# Side-chain substitutions in a minibinder against a HicB family antitoxin

Target, a type II toxin-antitoxin system HicB family antitoxin: MRKLTCYAWGRPGDWEAICVDYDLPAQGETLDEVRRELADAVDTYLEYVADLPASERQAFLNRKAPLSLRLRLSLESKASQVLTALRLTSDRGGLARARFVVTPTA

Starting binder: MSRRELYELYFEIMREIFREASAEIEAILAKGGGPEAIARAAEVRRESRRLMQEVKRIFREALAKAS

In silico complex, binder last:
Amino acid sequence: MRKLTCYAWGRPGDWEAICVDYDLPAQGETLDEVRRELADAVDTYLEYVADLPASERQAFLNRKAPLSLRLRLSLESKASQVLTALRLTSDRGGLARARFVVTPTA
Amino acid sequence: MSRRELYELYFEIMREIFREASAEIEAILAKGGGPEAIARAAEVRRESRRLMQEVKRIFREALAKAS
């Protein structure tokens, strides 16, 4: 079962997310909505990959978000975890962050 | 336009919309995180979401015709 690393961030009513393993974005009004939208985007992407000749599929299964973005999101996620552990988190203009995994339904 | 071409265009357009909105939001918030900047950033996100929903609709219609 493939585990796909995703990050989300947002304010009430305005969430953004990305699946970094396939460079797939989503937006929504809540964290739950962006999780569902990312899962749908992953399933759509894998439909596309399944239609490709077998020799071409690995290039798309390995198409990750840019390294600089992956590094930034990872560092920001770790910083958020540290601030929470030290009880120093505050709403920085109301911005919340989450890191989660998506598992394709097929 | 083939199904493959439709999927490729769809994913690239969605990535472009997302990255352009993210860059604009970062620029807005870099100048200050006051209530007006937060409201402007929220407006950019809402417009980006509206565009992404419309692109998804167009993609689904084109895909149905290409099948």

The site combined aromatic and aliphatic target residues, including Trp9, Ile18, Pro25, Tyr45 and Tyr48, with many acidic ones, including Asp14, Glu16, Asp23 and Glu37. The binder met it with two helices. The first laid Tyr7, Phe11 and Phe18 on the nonpolar surfaces and directed Arg15 and Arg19 toward target Asp23. The second lay across target Gln27 and offered basic side chains to nearby carboxylates.

All structures and binding changes described here were computational predictions, not experimental observations. Each round altered the binder and compared it with the reference, the best design up to that point.

## Round 1: p.Ile38Leu and p.Ser48Ala

This pair was predicted to be tolerated, and the starting design remained the reference. Binder Ile38 had rested against target Arg11, whereas leucine reached Gly93. Alanine, lacking a hydroxyl, gave up the hydrogen bond from binder Ser48 to target Gln27. Neither original contact appeared indispensable.

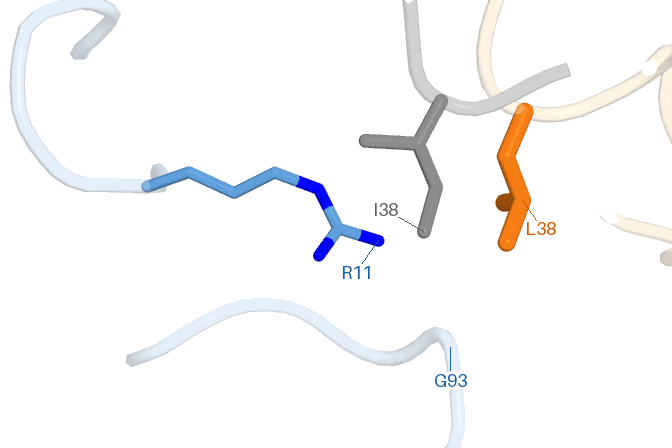
The p.Ile38Leu substitution beside target Arg11 and Gly93, with the old side chain gray, the new one orange and target residues blue. In every panel, a dashed line is a polar contact in that particular model; some don't hold up in repeat predictions, and the text doesn't count them.

## Round 2: p.Glu26Asp and p.Ala42Ser

The double substitution came out ahead in the prediction and became the reference. Aspartate, one methylene shorter than glutamate, preserved the salt bridge to target Arg72. On the second helix, Ser42 donated a hydrogen bond to target Asp14, which alanine had only grazed. That bond was a plausible source of the gain, although neither substitution was tested alone.

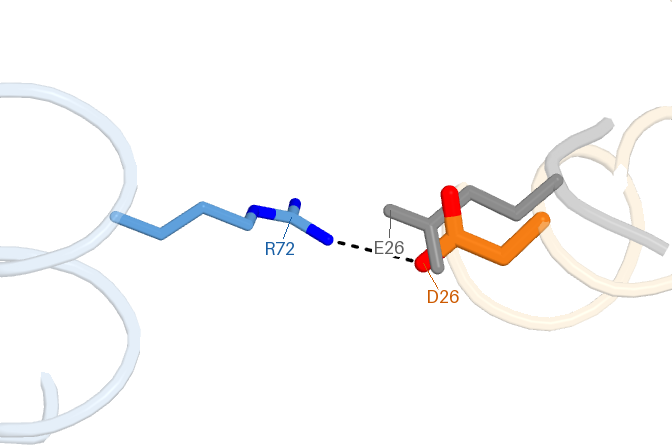
The p.Glu26Asp substitution with target Arg72.

## Round 3: p.Met14Gln

Predicted affinity was essentially unchanged, and the substitution was not kept. Methionine and glutamine both made only marginal contact with target Pro25, which probably explained why a polar amide could replace the thioether.

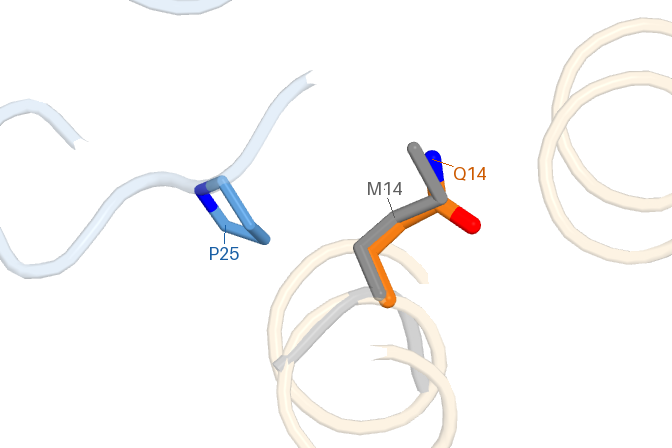
The p.Met14Gln substitution near target Pro25.

## Round 4: p.Ser22Leu

Leucine was predicted to be advantageous and entered the reference. In the preceding model, binder Ser22 had scarcely reached target Glu16; the larger leucine lay against target Arg72, whose methylene groups can support nonpolar packing. Binder Arg19 also gained contact with target Pro66. Together these apparently outweighed a lost salt bridge between binder Arg60 and target Asp40.

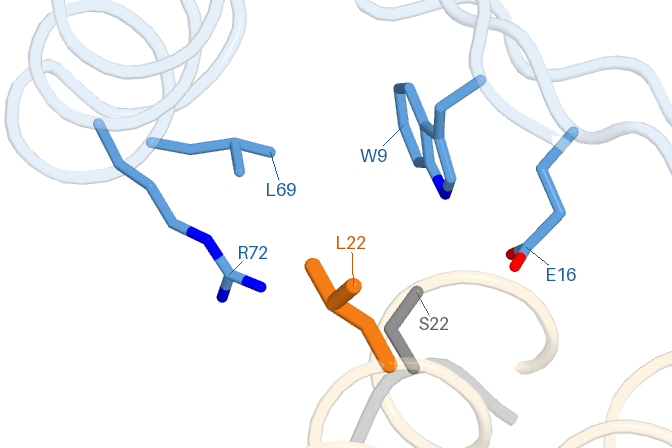
The p.Ser22Leu substitution among target Trp9, Glu16, Leu69 and Arg72.

## Round 5: p.Ala41Asp

Predicted affinity was lower, so alanine stayed. It had made no stable contact with the target, and aspartate added a salt bridge to target Arg11. However, binder Ile38 lost its packing against that arginine, binder Ser42 its hydrogen bond to Asp14, and binder Arg45 its packing against Glu16. The new ion pair seemed to cost more locally than it supplied.

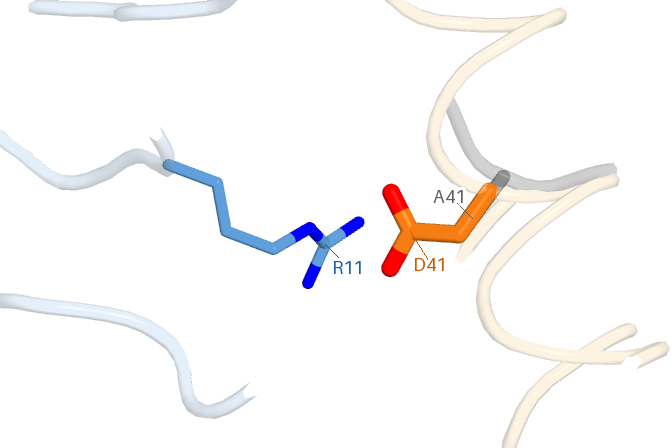
The p.Ala41Asp substitution with target Arg11.

## Round 6: p.Arg15Leu and p.Arg19Tyr

These substitutions were predicted to be damaging and were discarded. Both arginines had formed salt bridges with target Asp23, and Arg15 had also hydrogen-bonded to the backbone of target Tyr22 and Asp23. Leucine offered only packing, against Asp23 and Pro25, while tyrosine hydrogen-bonded to Asp23 and touched Leu69. Removing two positive charges near target Arg63 evidently did not compensate for leaving Asp23 without either ionic partner.

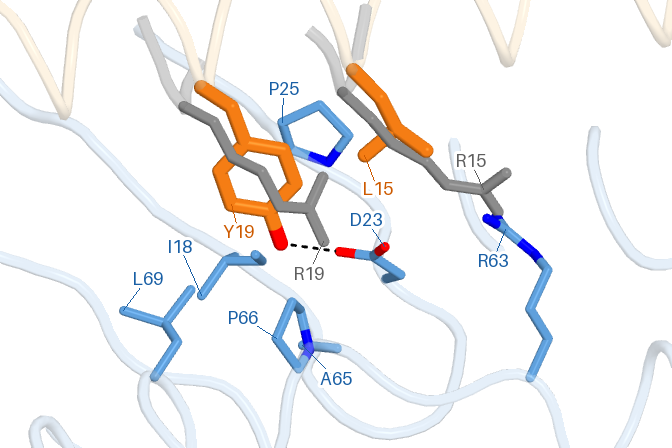
The p.Arg15Leu and p.Arg19Tyr substitutions around target Asp23, Pro25, Arg63 and Leu69.

## Round 7: p.Tyr7Met and p.Ile25Leu

The variant fell behind in the prediction and was set aside. Methionine, like tyrosine, contacted target Tyr48, and either residue at position 25 only brushed target Glu16. Binder Ile38 and Ser42 lost their target contacts. A flexible chain may have served less well than an aromatic ring, but the contacts gave no clear explanation.

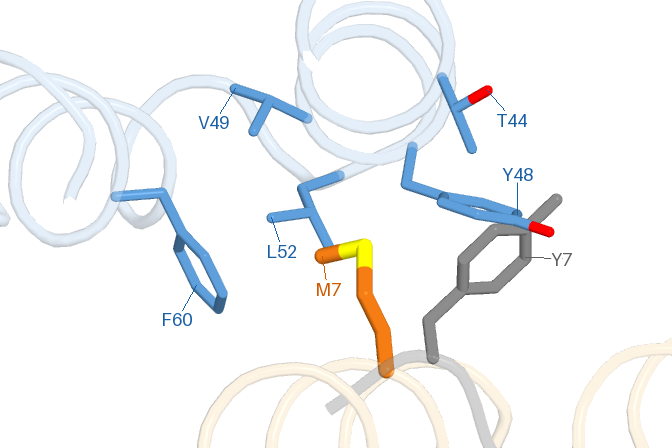
The p.Tyr7Met substitution near target Thr44, Tyr48 and Phe60.

## Round 8: p.Phe18Leu and p.Arg19His

Predicted affinity was much lower, and the reference stood. Leucine touched the same target residues as phenylalanine, Trp9, Ile18 and Pro25, but had less surface to bury. Histidine, usually neutral, replaced the salt bridge to target Asp23 with a hydrogen bond. Either change could have contributed, as could the contacts lost by binder Ile38 and Ser42.

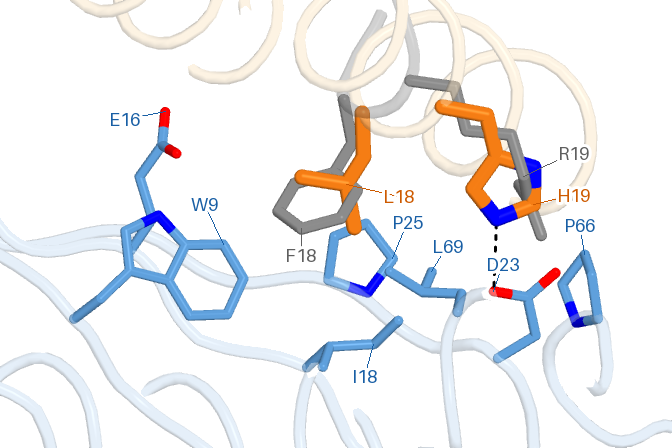
The p.Phe18Leu and p.Arg19His substitutions with target Trp9, Ile18, Asp23 and Pro25.

## Round 9: p.Met14Ile and p.Arg49Asn

The pair proved neutral in the prediction and was not adopted. Isoleucine made fuller contact with target Pro25. Asparagine retained a backbone hydrogen bond with target Gln27 but lost the arginine's salt bridges to Glu29 and Glu33. Those bridges may have mattered little, or been offset by the new packing and the restored pairing of binder Arg60 with target Asp40.

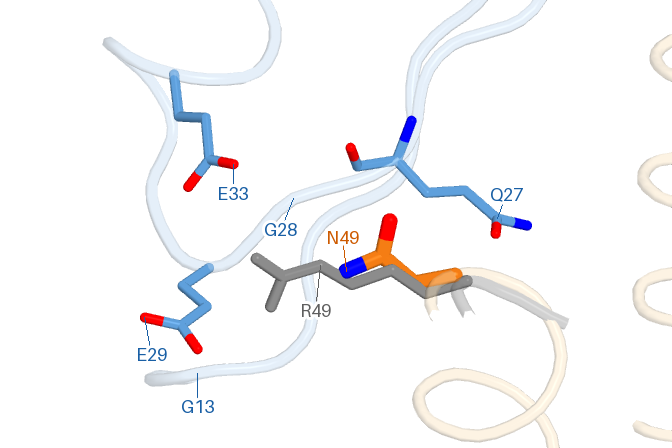
The p.Arg49Asn substitution near target Gln27, Glu29 and Glu33.

## Round 10: p.Glu8Arg and p.Lys56Val

This combination had lower predicted affinity and was dropped. Binder Glu8 had packed against target Tyr48 and hydrogen-bonded to it, whereas arginine hardly reached it. On the second helix, short, uncharged valine could not replace the lysine's salt bridge to target Glu37. Two polar interactions disappeared together, so their separate costs remained unknown.

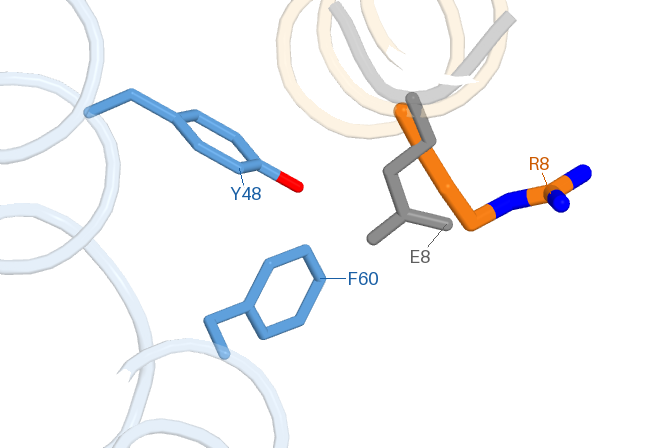
The p.Glu8Arg substitution beside target Tyr48 and Phe60.

## Round 11: p.Met14Tyr and p.Met52Ile

The prediction placed this variant far behind, and both methionines stayed. Tyr14 gained packing and a backbone hydrogen bond at target Pro25. Ile52, however, lost methionine's packing across target Pro25 and Gln27, and binder Leu22, Ile38 and Ser42 lost contacts too. The bulky ring may have shifted the fit, or branched isoleucine may have lacked the necessary reach.

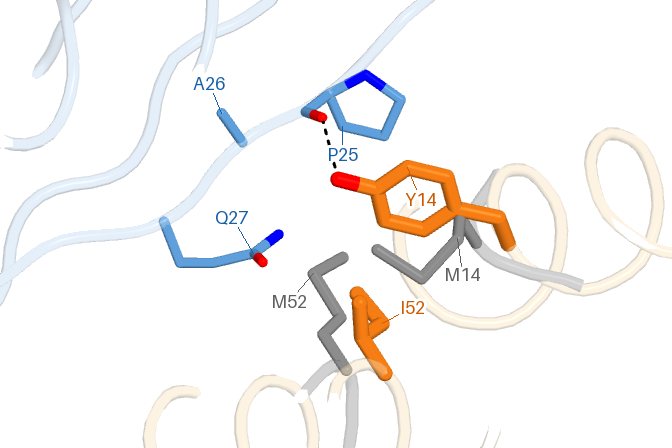
The p.Met14Tyr and p.Met52Ile substitutions around target Pro25, Ala26 and Gln27.

## Round 12: p.Asp26Tyr and p.Ser48Gln

The two were predicted to be damaging together and were not retained. Tyrosine exchanged the salt bridge to target Arg72 for packing and a hydrogen bond, while binder Leu22 lost contact with that arginine. Glutamine hydrogen-bonded to target Glu16 as well as Gln27, but binder Ile38 and Ser42 again disengaged. The larger side chains seemingly gained contacts at the expense of existing ones.

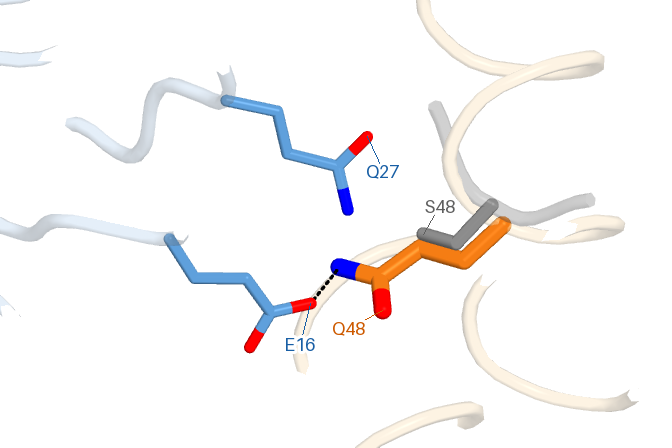
The p.Ser48Gln substitution with target Glu16 and Gln27.

## Round 13: p.Phe11His and p.Arg19Ser

Predicted affinity fell sharply, and the variant was rejected. Binder Phe11 had nestled against target Leu24, Thr44 and Tyr45, and Arg19 had paired with Asp23. No reliable binding arrangement emerged for the variant, so its contacts could not be assigned. A polar ring in a nonpolar patch and a missing positive charge were both credible causes.

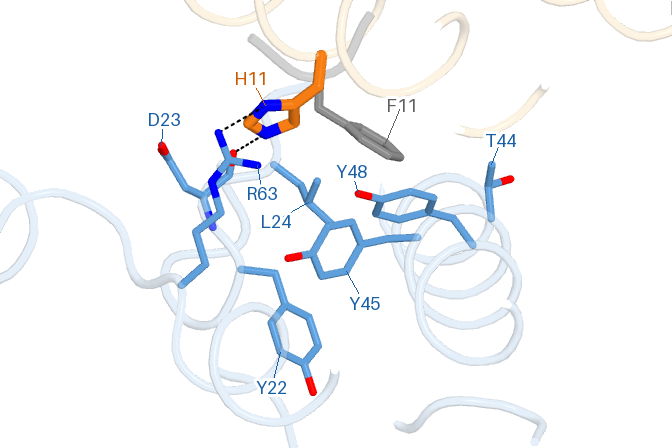
The p.Phe11His substitution among target Leu24, Thr44, Tyr45 and Tyr48.

## Round 14: p.Arg4His

Histidine was predicted to be tolerated but did not displace the reference. It preserved packing against target Tyr48 and Leu52 and made a backbone hydrogen bond with Tyr48. The arginine's salt bridge to target Glu56 disappeared, suggesting that this charge pair was dispensable.

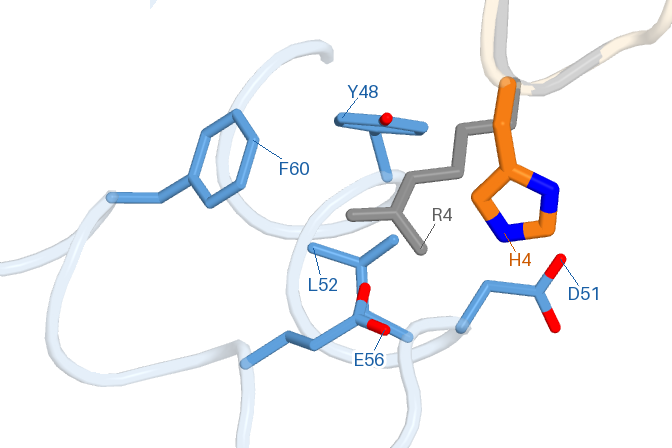
The p.Arg4His substitution near target Tyr48, Leu52 and Glu56.

## Round 15: p.Leu9Thr and p.Glu47Arg

This pair came out ahead in the prediction and became the reference. Neither position, one on each helix, contacted the target consistently before or after, so contacts did not explain the gain. A more positive binder might have suited the acidic site, but this remained conjecture.

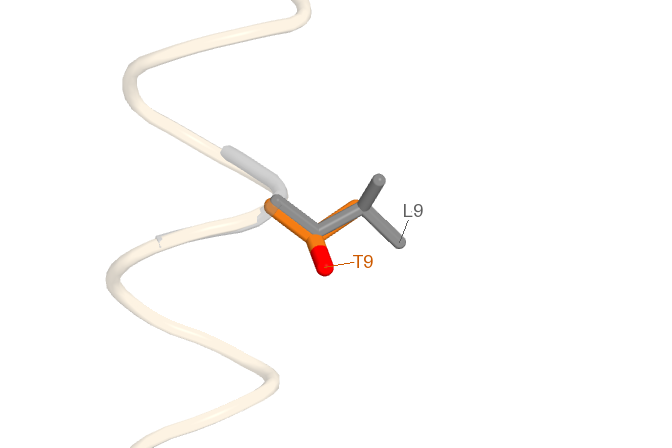
The p.Leu9Thr substitution, with no target residue close enough to be drawn.

## Round 16: p.Arg4Lys and p.Arg15Gln

These substitutions were predicted to be severely damaging and were discarded. Lysine kept the packing and the salt bridge to target Glu56, though not the hydrogen bond to Tyr48. Glutamine lost the salt bridge to target Asp23 and the hydrogen bond to the Tyr22 backbone, and binder Glu12 parted from target Arg63. Because position 4 had tolerated histidine, position 15 was the likelier cause.

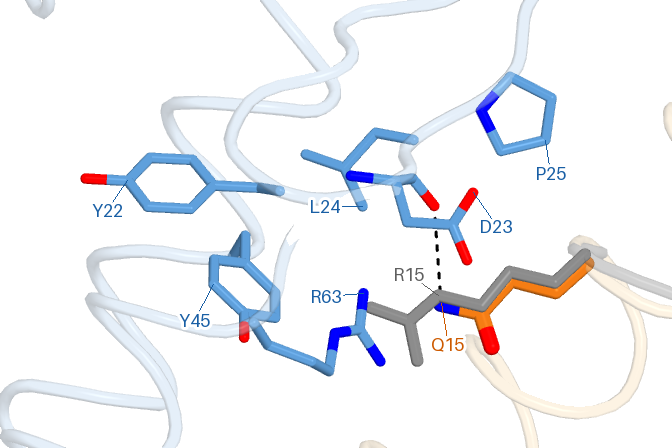
The p.Arg15Gln substitution with target Tyr22, Asp23 and Arg63.

## The resulting design

The best design, from round 15, carried p.Leu9Thr, p.Ser22Leu, p.Glu26Asp, p.Ala42Ser and p.Glu47Arg. It finished far ahead of the starting binder in the prediction, with a confidently modelled interface, although the contact between binder Leu22 and target Arg72 was no longer evident.

Final binder: MSRRELYETYFEIMREIFREALAEIDAILAKGGGPEAIARASEVRRRSRRLMQEVKRIFREALAKAS

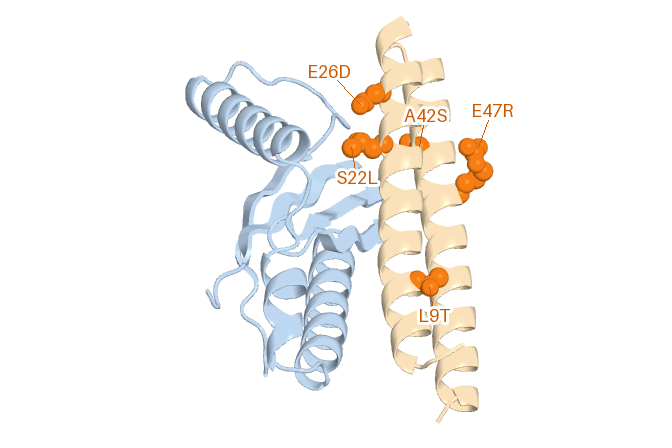
The final complex, with the target pale blue, the binder pale orange and side chains differing from the start as orange spheres.

## What the predictions favored

The predictions favored large nonpolar side chains at the center: binder Tyr7 and Phe11 against the target helix bearing Thr44, Tyr45 and Tyr48, Phe18 against Trp9, Ile18 and Pro25, and Met52 across Pro25 and Gln27. They also favored arginines at binder positions 15 and 19, both paired with target Asp23. This evidence came from double substitutions, so individual contributions remained uncertain.

Around that center, the preferred binder had Glu8 facing target Tyr48, leucine at 22, an acid at 26 for Arg72, a small hydroxyl at 42 for Asp14, and Lys56 for Glu37. Positions 4, 14, 38, 48 and 49 each accepted at least one alternative. The changes to avoid, according to the predictions, were shrinking the central aromatics or making them polar, removing the charges facing Asp23, and adding groups such as Asp41 whose new bond came at the expense of neighboring contacts.